# Tuning a nanobody against thioredoxin

The target is thioredoxin from Mobiluncus: MAVQVVTQENMASAMSDNDIVVLEFWASWCAPCRLFTPVYEQASIRNPDVYFGTVNTEEQKSLVSAAGIVSIPTLMIFRQSILVFREAGLLQGTQLDELLHQVRNLDMAQVSANRGVAAS

The starting nanobody, numbered sequentially along its chain, is: EVQLVESGGGLVQPGGSLTLSCAASGFNFGLRIMAWYRQAPGKKRELVAGITPVGRTVYMDSVKGRFTISRDNAKNSVYLQMNSLRAEDTAVYYCATYDGSYGGGPAFTGTPDLWGQGTLVTVSS

Co-folded model of the target and the binder:
């Protein structure tokens, strides 16, 4: 699937329509973000079952605020609308592949149960 | 059940080395931030080193260059290689993790929600 632009308007459908969603938060002034672009695009080609989105932090201030983004690039990965990974900084394609391997192997019954059992 | 089990502590001479291990079970280790903390007698528990799911590391200043944190996701284990040990490194060392991969704040600034029982390291002549 080609990389999709994510906005406040389409975020909900992106989450509800896809099992795994990856979001990259970026800005045009961010040189590391430009280095990440080809890595992210190649990952989308290798993983056609995964929704790859980009969030322009200069245009989507409400999404940035809600996600608590304080540095860019930042990558977030959701499985079944549950946040399961977040890290700032550049990633290599092999790191992204390994993360997606881990996300695909999550026991989502356990993840959902842990989310319902708040601090214990 | 969720558990962290440390091993590898002991008595060592100044300048010596030890490797601490922490085996994790009952959760998805590969998406978790892992850390080593230590507590010396009469002191507060403090972060020694941390490692993210993608292998980025942080260290307290006094251990940089001497200690190395690593992880092996296939074995659900995190390690702390401690070299050039000093008397001030004497402490109980704890393996710890944070709920989820990373909360809404900066990495390593919250309190871990799961701790091991600890392993004692004594550096003495």
């Amino acid at each position: 699937m080609a990389v999709q632009v994510v906005t406040q308007e389409n975020m909900a459908s992106a989450m509800s329509d896809n099992d795994i969603v990856v979001l990259e938060f970026w800005a045009s002034w961010c040189a590391p973000c430009r280095l990440f672009t080809p890595v992210y695009e190649q990952a989308s080609i290798r993983n056609p079952d995964v929704y790859f989105g980009t969030v322009n932090t200069e245009e989507q201030k409400s999404l940035v605020s809600a996600a608590g983004i304080v540095s860019i690039p930042t990558l977030m990965i959701f499985r079944q609308s549950i946040l399961v990974f977040r890290e700032a900084g550049l990633l290599q394609g092999t790191q992204l592949d390994e993360l997606l391997h881990q996300v695909r192997n999550l026991d989502m019954a356990q993840v959902s149960a842990n989310r319902g059992v708040a601090a214990s | 059940e969720v558990q962290l089990v440390e091993s590898g502590g002991g008595l060592v001479q100044p300048g010596g080395s030890l490797t601490l291990s922490c085996a994790a079970s009952g959760f998805n280790f590969g998406l978790r931030i892992m850390a080593w903390y230590r507590q010396a007698p009469g002191k507060k528990r403090e972060l020694v080193a941390g490692i993210t799911p993608v292998g980025r590391t942080v260290y307290m200043d006094s251990v940089k260059g001497r200690f190395t944190i690593s992880r092996d996701n296939a074995k659900n284990s995190v390690y702390l290689q401690m070299n050039s040990l000093r008397a001030e490194d004497t402490a109980v060392y704890y393996c710890a993790t944070y709920d989820g991969s990373y909360g809404g704040g900066p990495a390593f600034t919250g309190t871990p929600d799961l701790w091991g029982q600890g392993t004692l390291v004594t550096v003495s002549s």

All structures and outcomes here are computed predictions, untested by experiment.

## CDR1 and CDR3

Round 1: How does the binder mutation L31Y alter the interaction? Prediction: It greatly diminishes it.

In the starting design, CDR1's L31 nestles against the target's F85, Q102, V103 and L106. With tyrosine, no reliable binding pose emerges, suggesting that this largely hydrophobic patch cannot accommodate a bigger, polar-tipped ring.

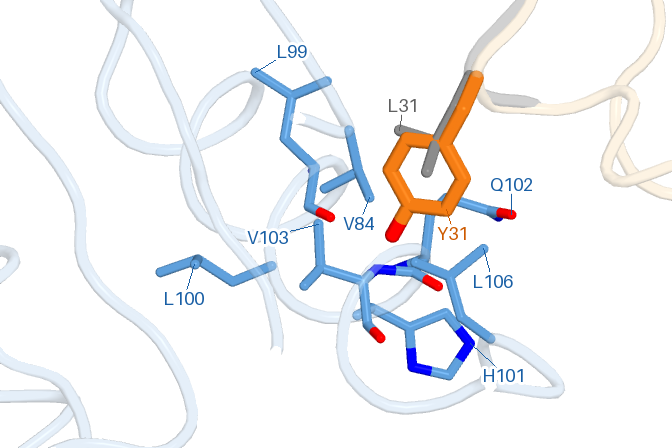
L31Y overlaid on the earlier pose, with the old side chain gray, the new one orange and target residues, including Q102, V103 and L106, blue. In every panel, a dashed line is a polar contact in that particular model; the text counts only contacts that most of the models share.

Round 2: Does P106R make the nanobody a weaker binder? Prediction: No, a stronger one.

Neither proline nor arginine holds a lasting target contact from this CDR3 position, so the contacts don't explain the gain. The variant becomes the current lead.

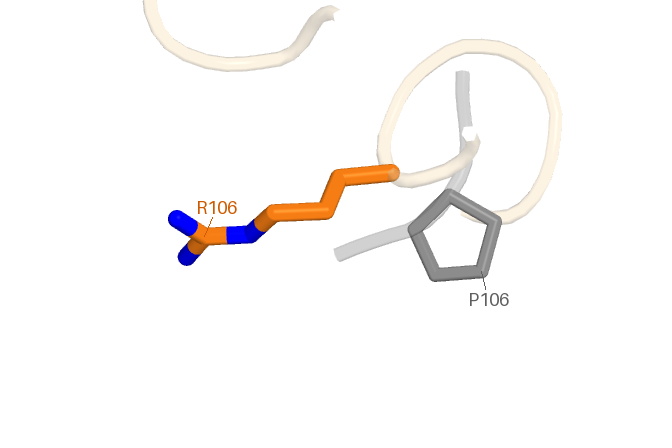
P106R, with the old binder overlaid on the new pose and no target residue close enough to draw.

Round 3: Is L31Y bad news for binding in this new background? Prediction: Yes, binding suffers badly.

Here leucine rests against the target's Q102, V103 and L106, and tyrosine again leaves the binder without a convincing placement. L31 stays.

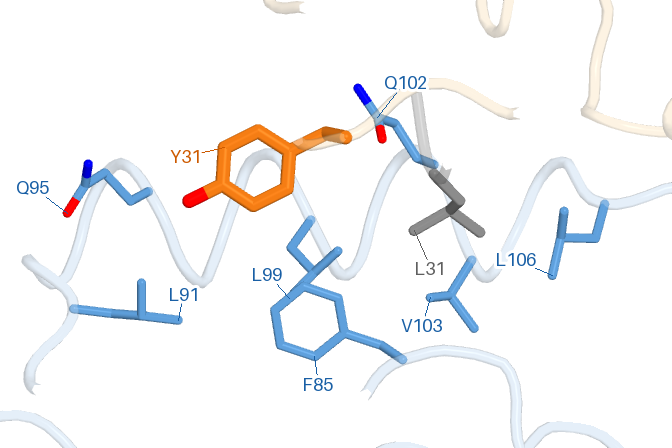
L31Y among target residues including F85, Q102, V103 and L106.

## CDR2, CDR3 and the target's strand

Round 4: Is combining T52I, G100D, S101A and G104Y an upgrade or a downgrade? Prediction: A steep downgrade.

In the current lead, G100 forms a backbone-to-backbone hydrogen bond with the target's R86, S101 leans on target L83, and T52 and G104 graze target E87. The variant cannot be placed confidently, and no single mutation can be blamed.

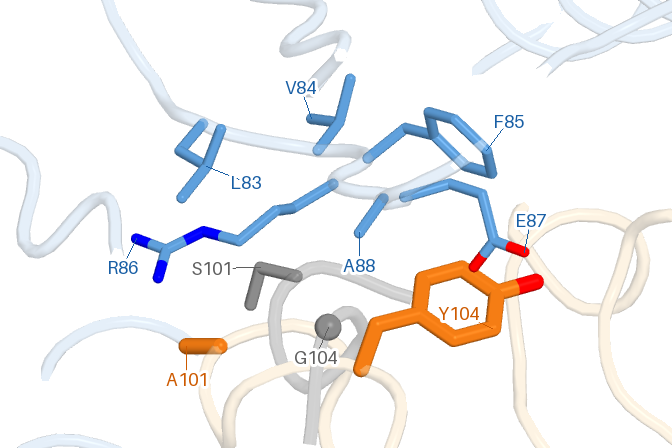
G104Y and S101A beside target residues L83 through A88.

Round 5: Any binding penalty from G110Q? Prediction: Yes, a penalty.

Binder position 110 has no persistent contact either way, but the bond between binder G100 and target R86 disappears. Glycine may permit a CDR3 shape that glutamine disfavors, so G110 stays.

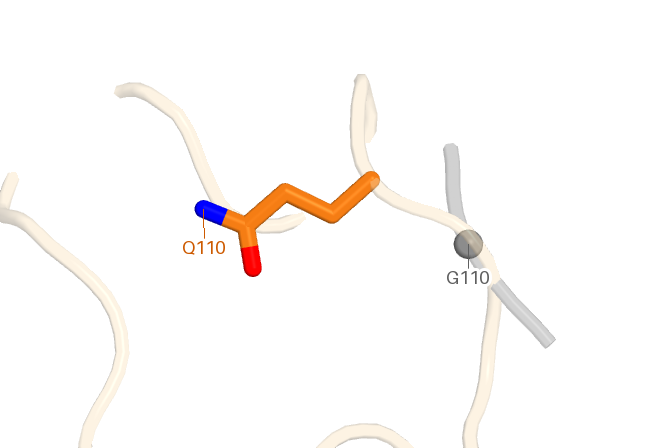
G110Q, with no target residue near enough to show.

Round 6: How do G30Q, V54I, D99Y and S101I together alter the interaction? Prediction: They sharply diminish it.

The new side chains all find partners: binder Q30 meets target Q102, Y99 reaches target A118, and I101 spreads across target L83, V84 and R86. However, two backbone hydrogen bonds vanish, from position 54 to target Q95 and from G100 to target R86. Those losses may outweigh the added packing, though the mutations' effects cannot be separated.

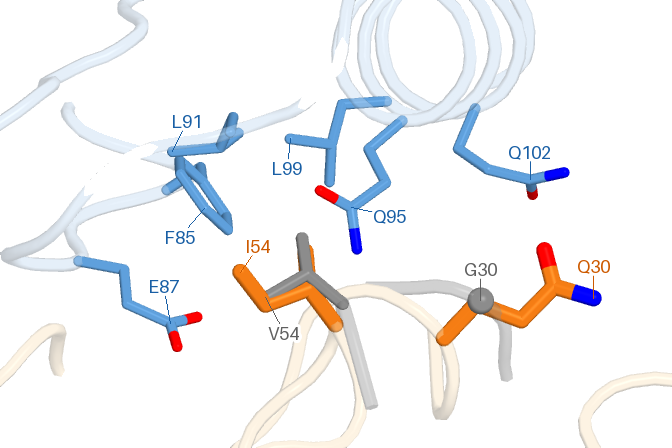
V54I and G30Q with target residues including F85, Q95 and Q102.

Round 7: Do V54H, R56L, G103W and G104L together weaken binding? Prediction: Yes, severely.

In the current lead, V54 sits against the target's F85, L91, Q95 and L99. R56 forms a salt bridge with target E87 and hydrogen bonds to the target backbone at A88 and L90, while both glycines skim the strand. Replacing all four leaves no credible pose and no identifiable culprit.

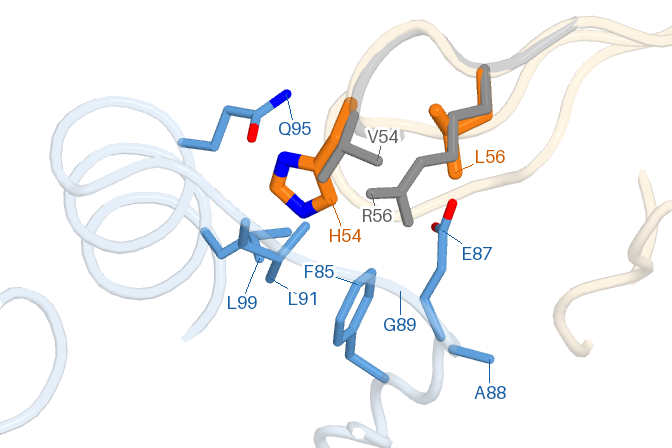
V54H and R56L overlaid on the earlier pose, near target residues including F85, E87 and L91.

Round 8: Is T52H bad news for binding? Prediction: Yes, very bad news.

CDR2's T52 only brushes the target's E87, yet histidine yields no dependable complex. A lightly contacting position may still lack room for a ring.

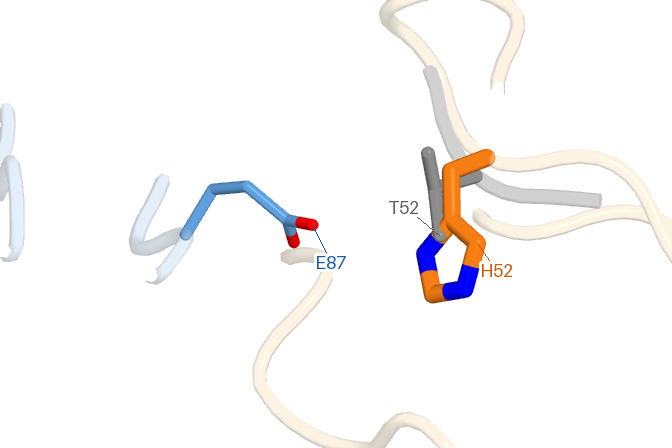
T52H beside target E87.

Round 9: Is V54L an upgrade or a downgrade? Prediction: An upgrade.

Leucine keeps valine's contacts with the target's F85, L91 and Q95 and trades L99 for E87. Its backbone hydrogen bond moves from target Q95 to E87. The longer hydrophobic side chain plausibly seats CDR2 better against the strand, and V54L joins the current lead.

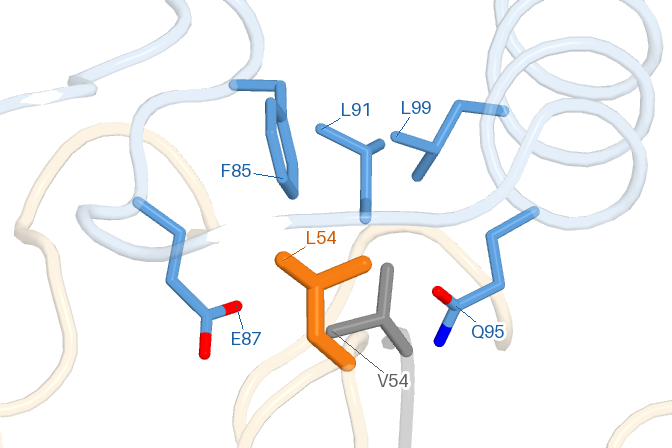
V54L with target F85, E87, L91, Q95 and L99.

## CDR1, its neighboring loops and the target's helices

Round 10: Any binding penalty from combining N28T, P53V, Y102R and G105L? Prediction: None; it's a bonus.

Binder T28 still touches the target's Q102 and L106 but gives up asparagine's hydrogen bonds. V53, like proline, rests on target F85, while binder R102 and L105 have no stable partners.

Elsewhere, binder G104 gains a backbone-to-backbone bond with target R86, binder R106 picks up target V70, and L54 loses its packing against target Q95. Better strand pairing could explain the gain, but the credit belongs to the group. All four enter the current lead.

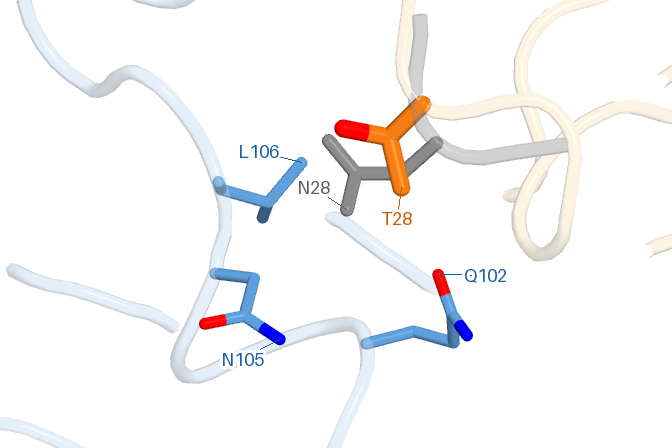
N28T with target Q102, N105 and L106.

Round 11: How does G26N alter the interaction? Prediction: It leaves it essentially unaltered.

Glycine's backbone hydrogen bond to the target's Q110 goes, and asparagine supplies no replacement. That bond seems to matter little. The current lead keeps G26.

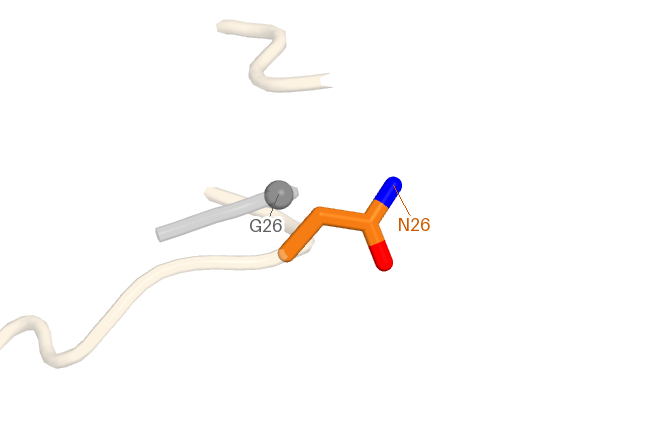
G26N, with no target residue within drawing range.

Round 12: Does L31Y make the updated lead a weaker binder? Prediction: Yes, far weaker.

This time there is a pose to inspect. Of leucine's target partners, F85, Q102, V103 and L106, tyrosine retains only L106, consistent with a poor fit. Binder R106 also loses target V70, and a new backbone bond between binder S101 and target V84 does not compensate.

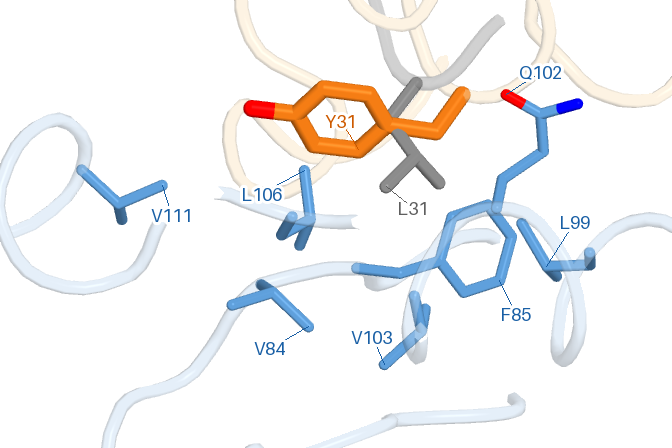
L31Y with target residues including F85, Q102, V103 and L106.

Round 13: Is G30Y bad news for binding? Prediction: No, it's neutral news.

Glycine hardly reaches the target's Q102, whereas tyrosine lies along the target's E98, L99 and Q102. More contact brings no clear benefit here, so G30 remains.

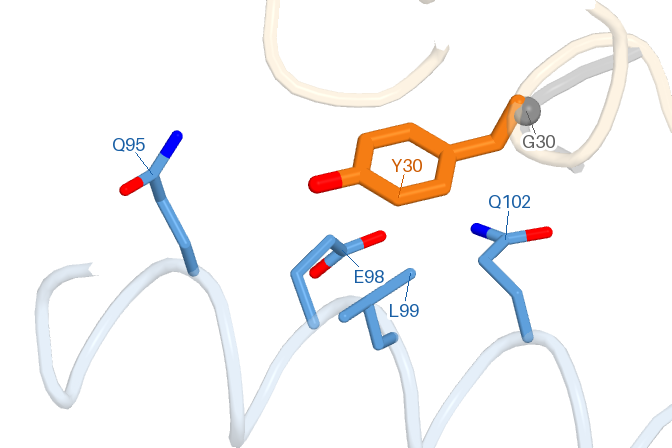
G30Y with target Q95, E98, L99 and Q102.

## Around the target's F85, R86 and E87

Round 14: Is R56Y an upgrade or a downgrade? Prediction: A major downgrade.

Arginine's salt bridge to the target's E87 and hydrogen bond to its L90 backbone give way to glancing contacts. Binder V53 gains a backbone bond to E87, but G100 and G104 lose theirs to target R86. An uncharged ring apparently cannot substitute beside this acidic residue.

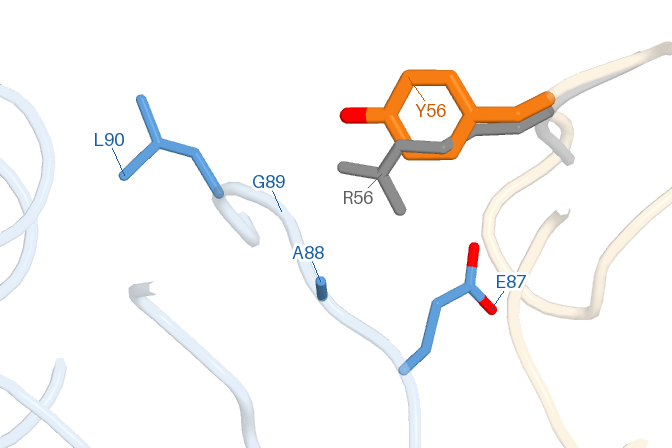
R56Y with target E87, A88, G89 and L90.

Round 15: Any binding penalty from R56G? Prediction: Yes, a heavy one.

Glycine loses both of arginine's interactions. Binder D99's salt bridge to target R115 and G100's bond to target R86 go too. Since large and tiny replacements both fail, arginine's charge and hydrogen bonding are probably what count.

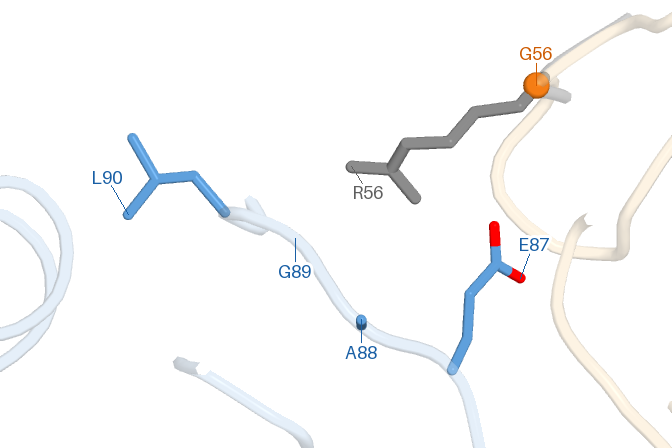
R56G with target E87, A88, G89 and L90.

Round 16: How does S101D alter the interaction? Prediction: It diminishes it.

Serine tucks against the target's L83 and V84. Aspartate keeps L83, loses V84 and adds a salt bridge to target R115. Placing a charge beside hydrophobic residues may cost more than the bridge repays.

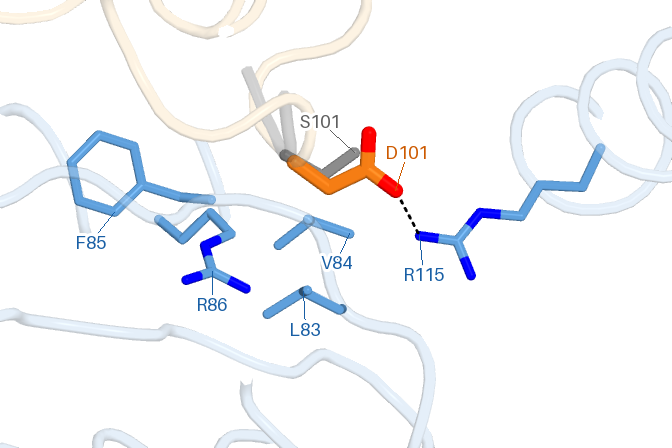
S101D with target residues including L83, V84 and R115.

Round 17: Does G104K weaken binding? Prediction: Yes, greatly.

Glycine's backbone bond to the target's R86 is lost, and lysine finds no lasting partner. Contact with target V70 shifts from binder R106 to L105, hinting at a rearranged loop. The pairing may depend on glycine's small size or flexibility.

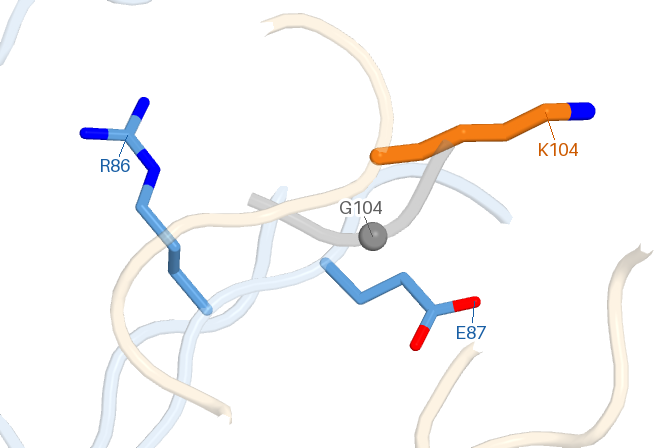
G104K with target R86 and E87.

Round 18: Is V53W bad news for binding? Prediction: Yes, binding drops sharply.

Valine contacts just the target's F85, while tryptophan also reaches its Q95, E98 and L99. Meanwhile, binder L54, T28 and R106 lose their packing against target F85, Q102 and V70, respectively. The bulky ring seems to gain its contacts by unsettling others, so V53 stays.

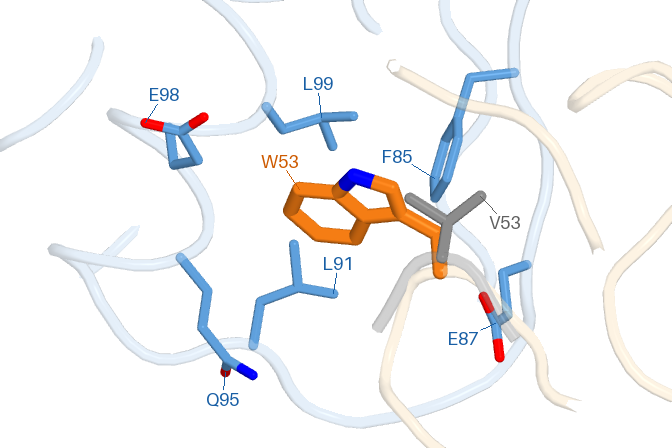
V53W with target residues including F85, Q95, E98 and L99.

## The whole interface

The best design comes from round 10 and carries N28T, P53V, V54L, Y102R, G105L and P106R. It is predicted to bind far better than the start, with a confidently modelled interface.

Its sequence is: EVQLVESGGGLVQPGGSLTLSCAASGFTFGLRIMAWYRQAPGKKRELVAGITVLGRTVYMDSVKGRFTISRDNAKNSVYLQMNSLRAEDTAVYYCATYDGSRGGLRAFTGTPDLWGQGTLVTVSS

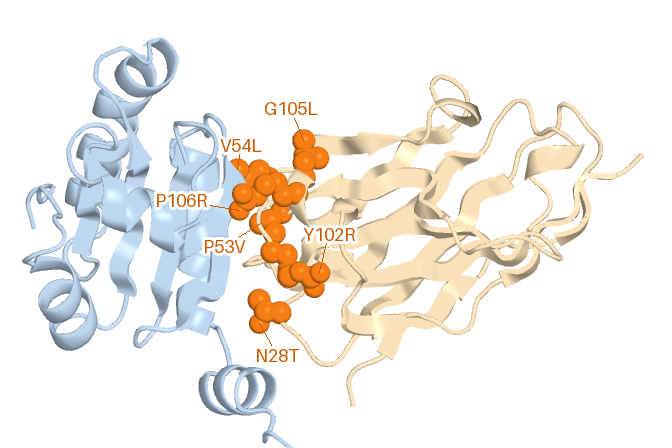
The final complex, with the target pale blue, the binder pale orange and side chains that differ from the start as orange spheres.

What does this thioredoxin want from a binder? The predictions favor medium-sized aliphatic side chains around the target's F85: leucine at binder positions 31 and 54, with valine accepted at 53. They favor arginine at 56 to pair with target E87, and a compact threonine at 52.

In CDR3, they favor glycines at 100 and 104, whose backbones pair with target R86, plus a small, neutral serine at 101 and glycine at 110. Arginine is preferred over proline at binder position 106, where it ends up touching target V70 and bonding to the backbone of target G68, despite the nearby positive charge of R86.

The predictions argue against aromatic rings at binder positions 31, 52 and 53, removing the charge at 56, and adding one at 101 or 104. Throughout, they favor preserving the strand pairing and the E87 salt bridge over simply adding contacts.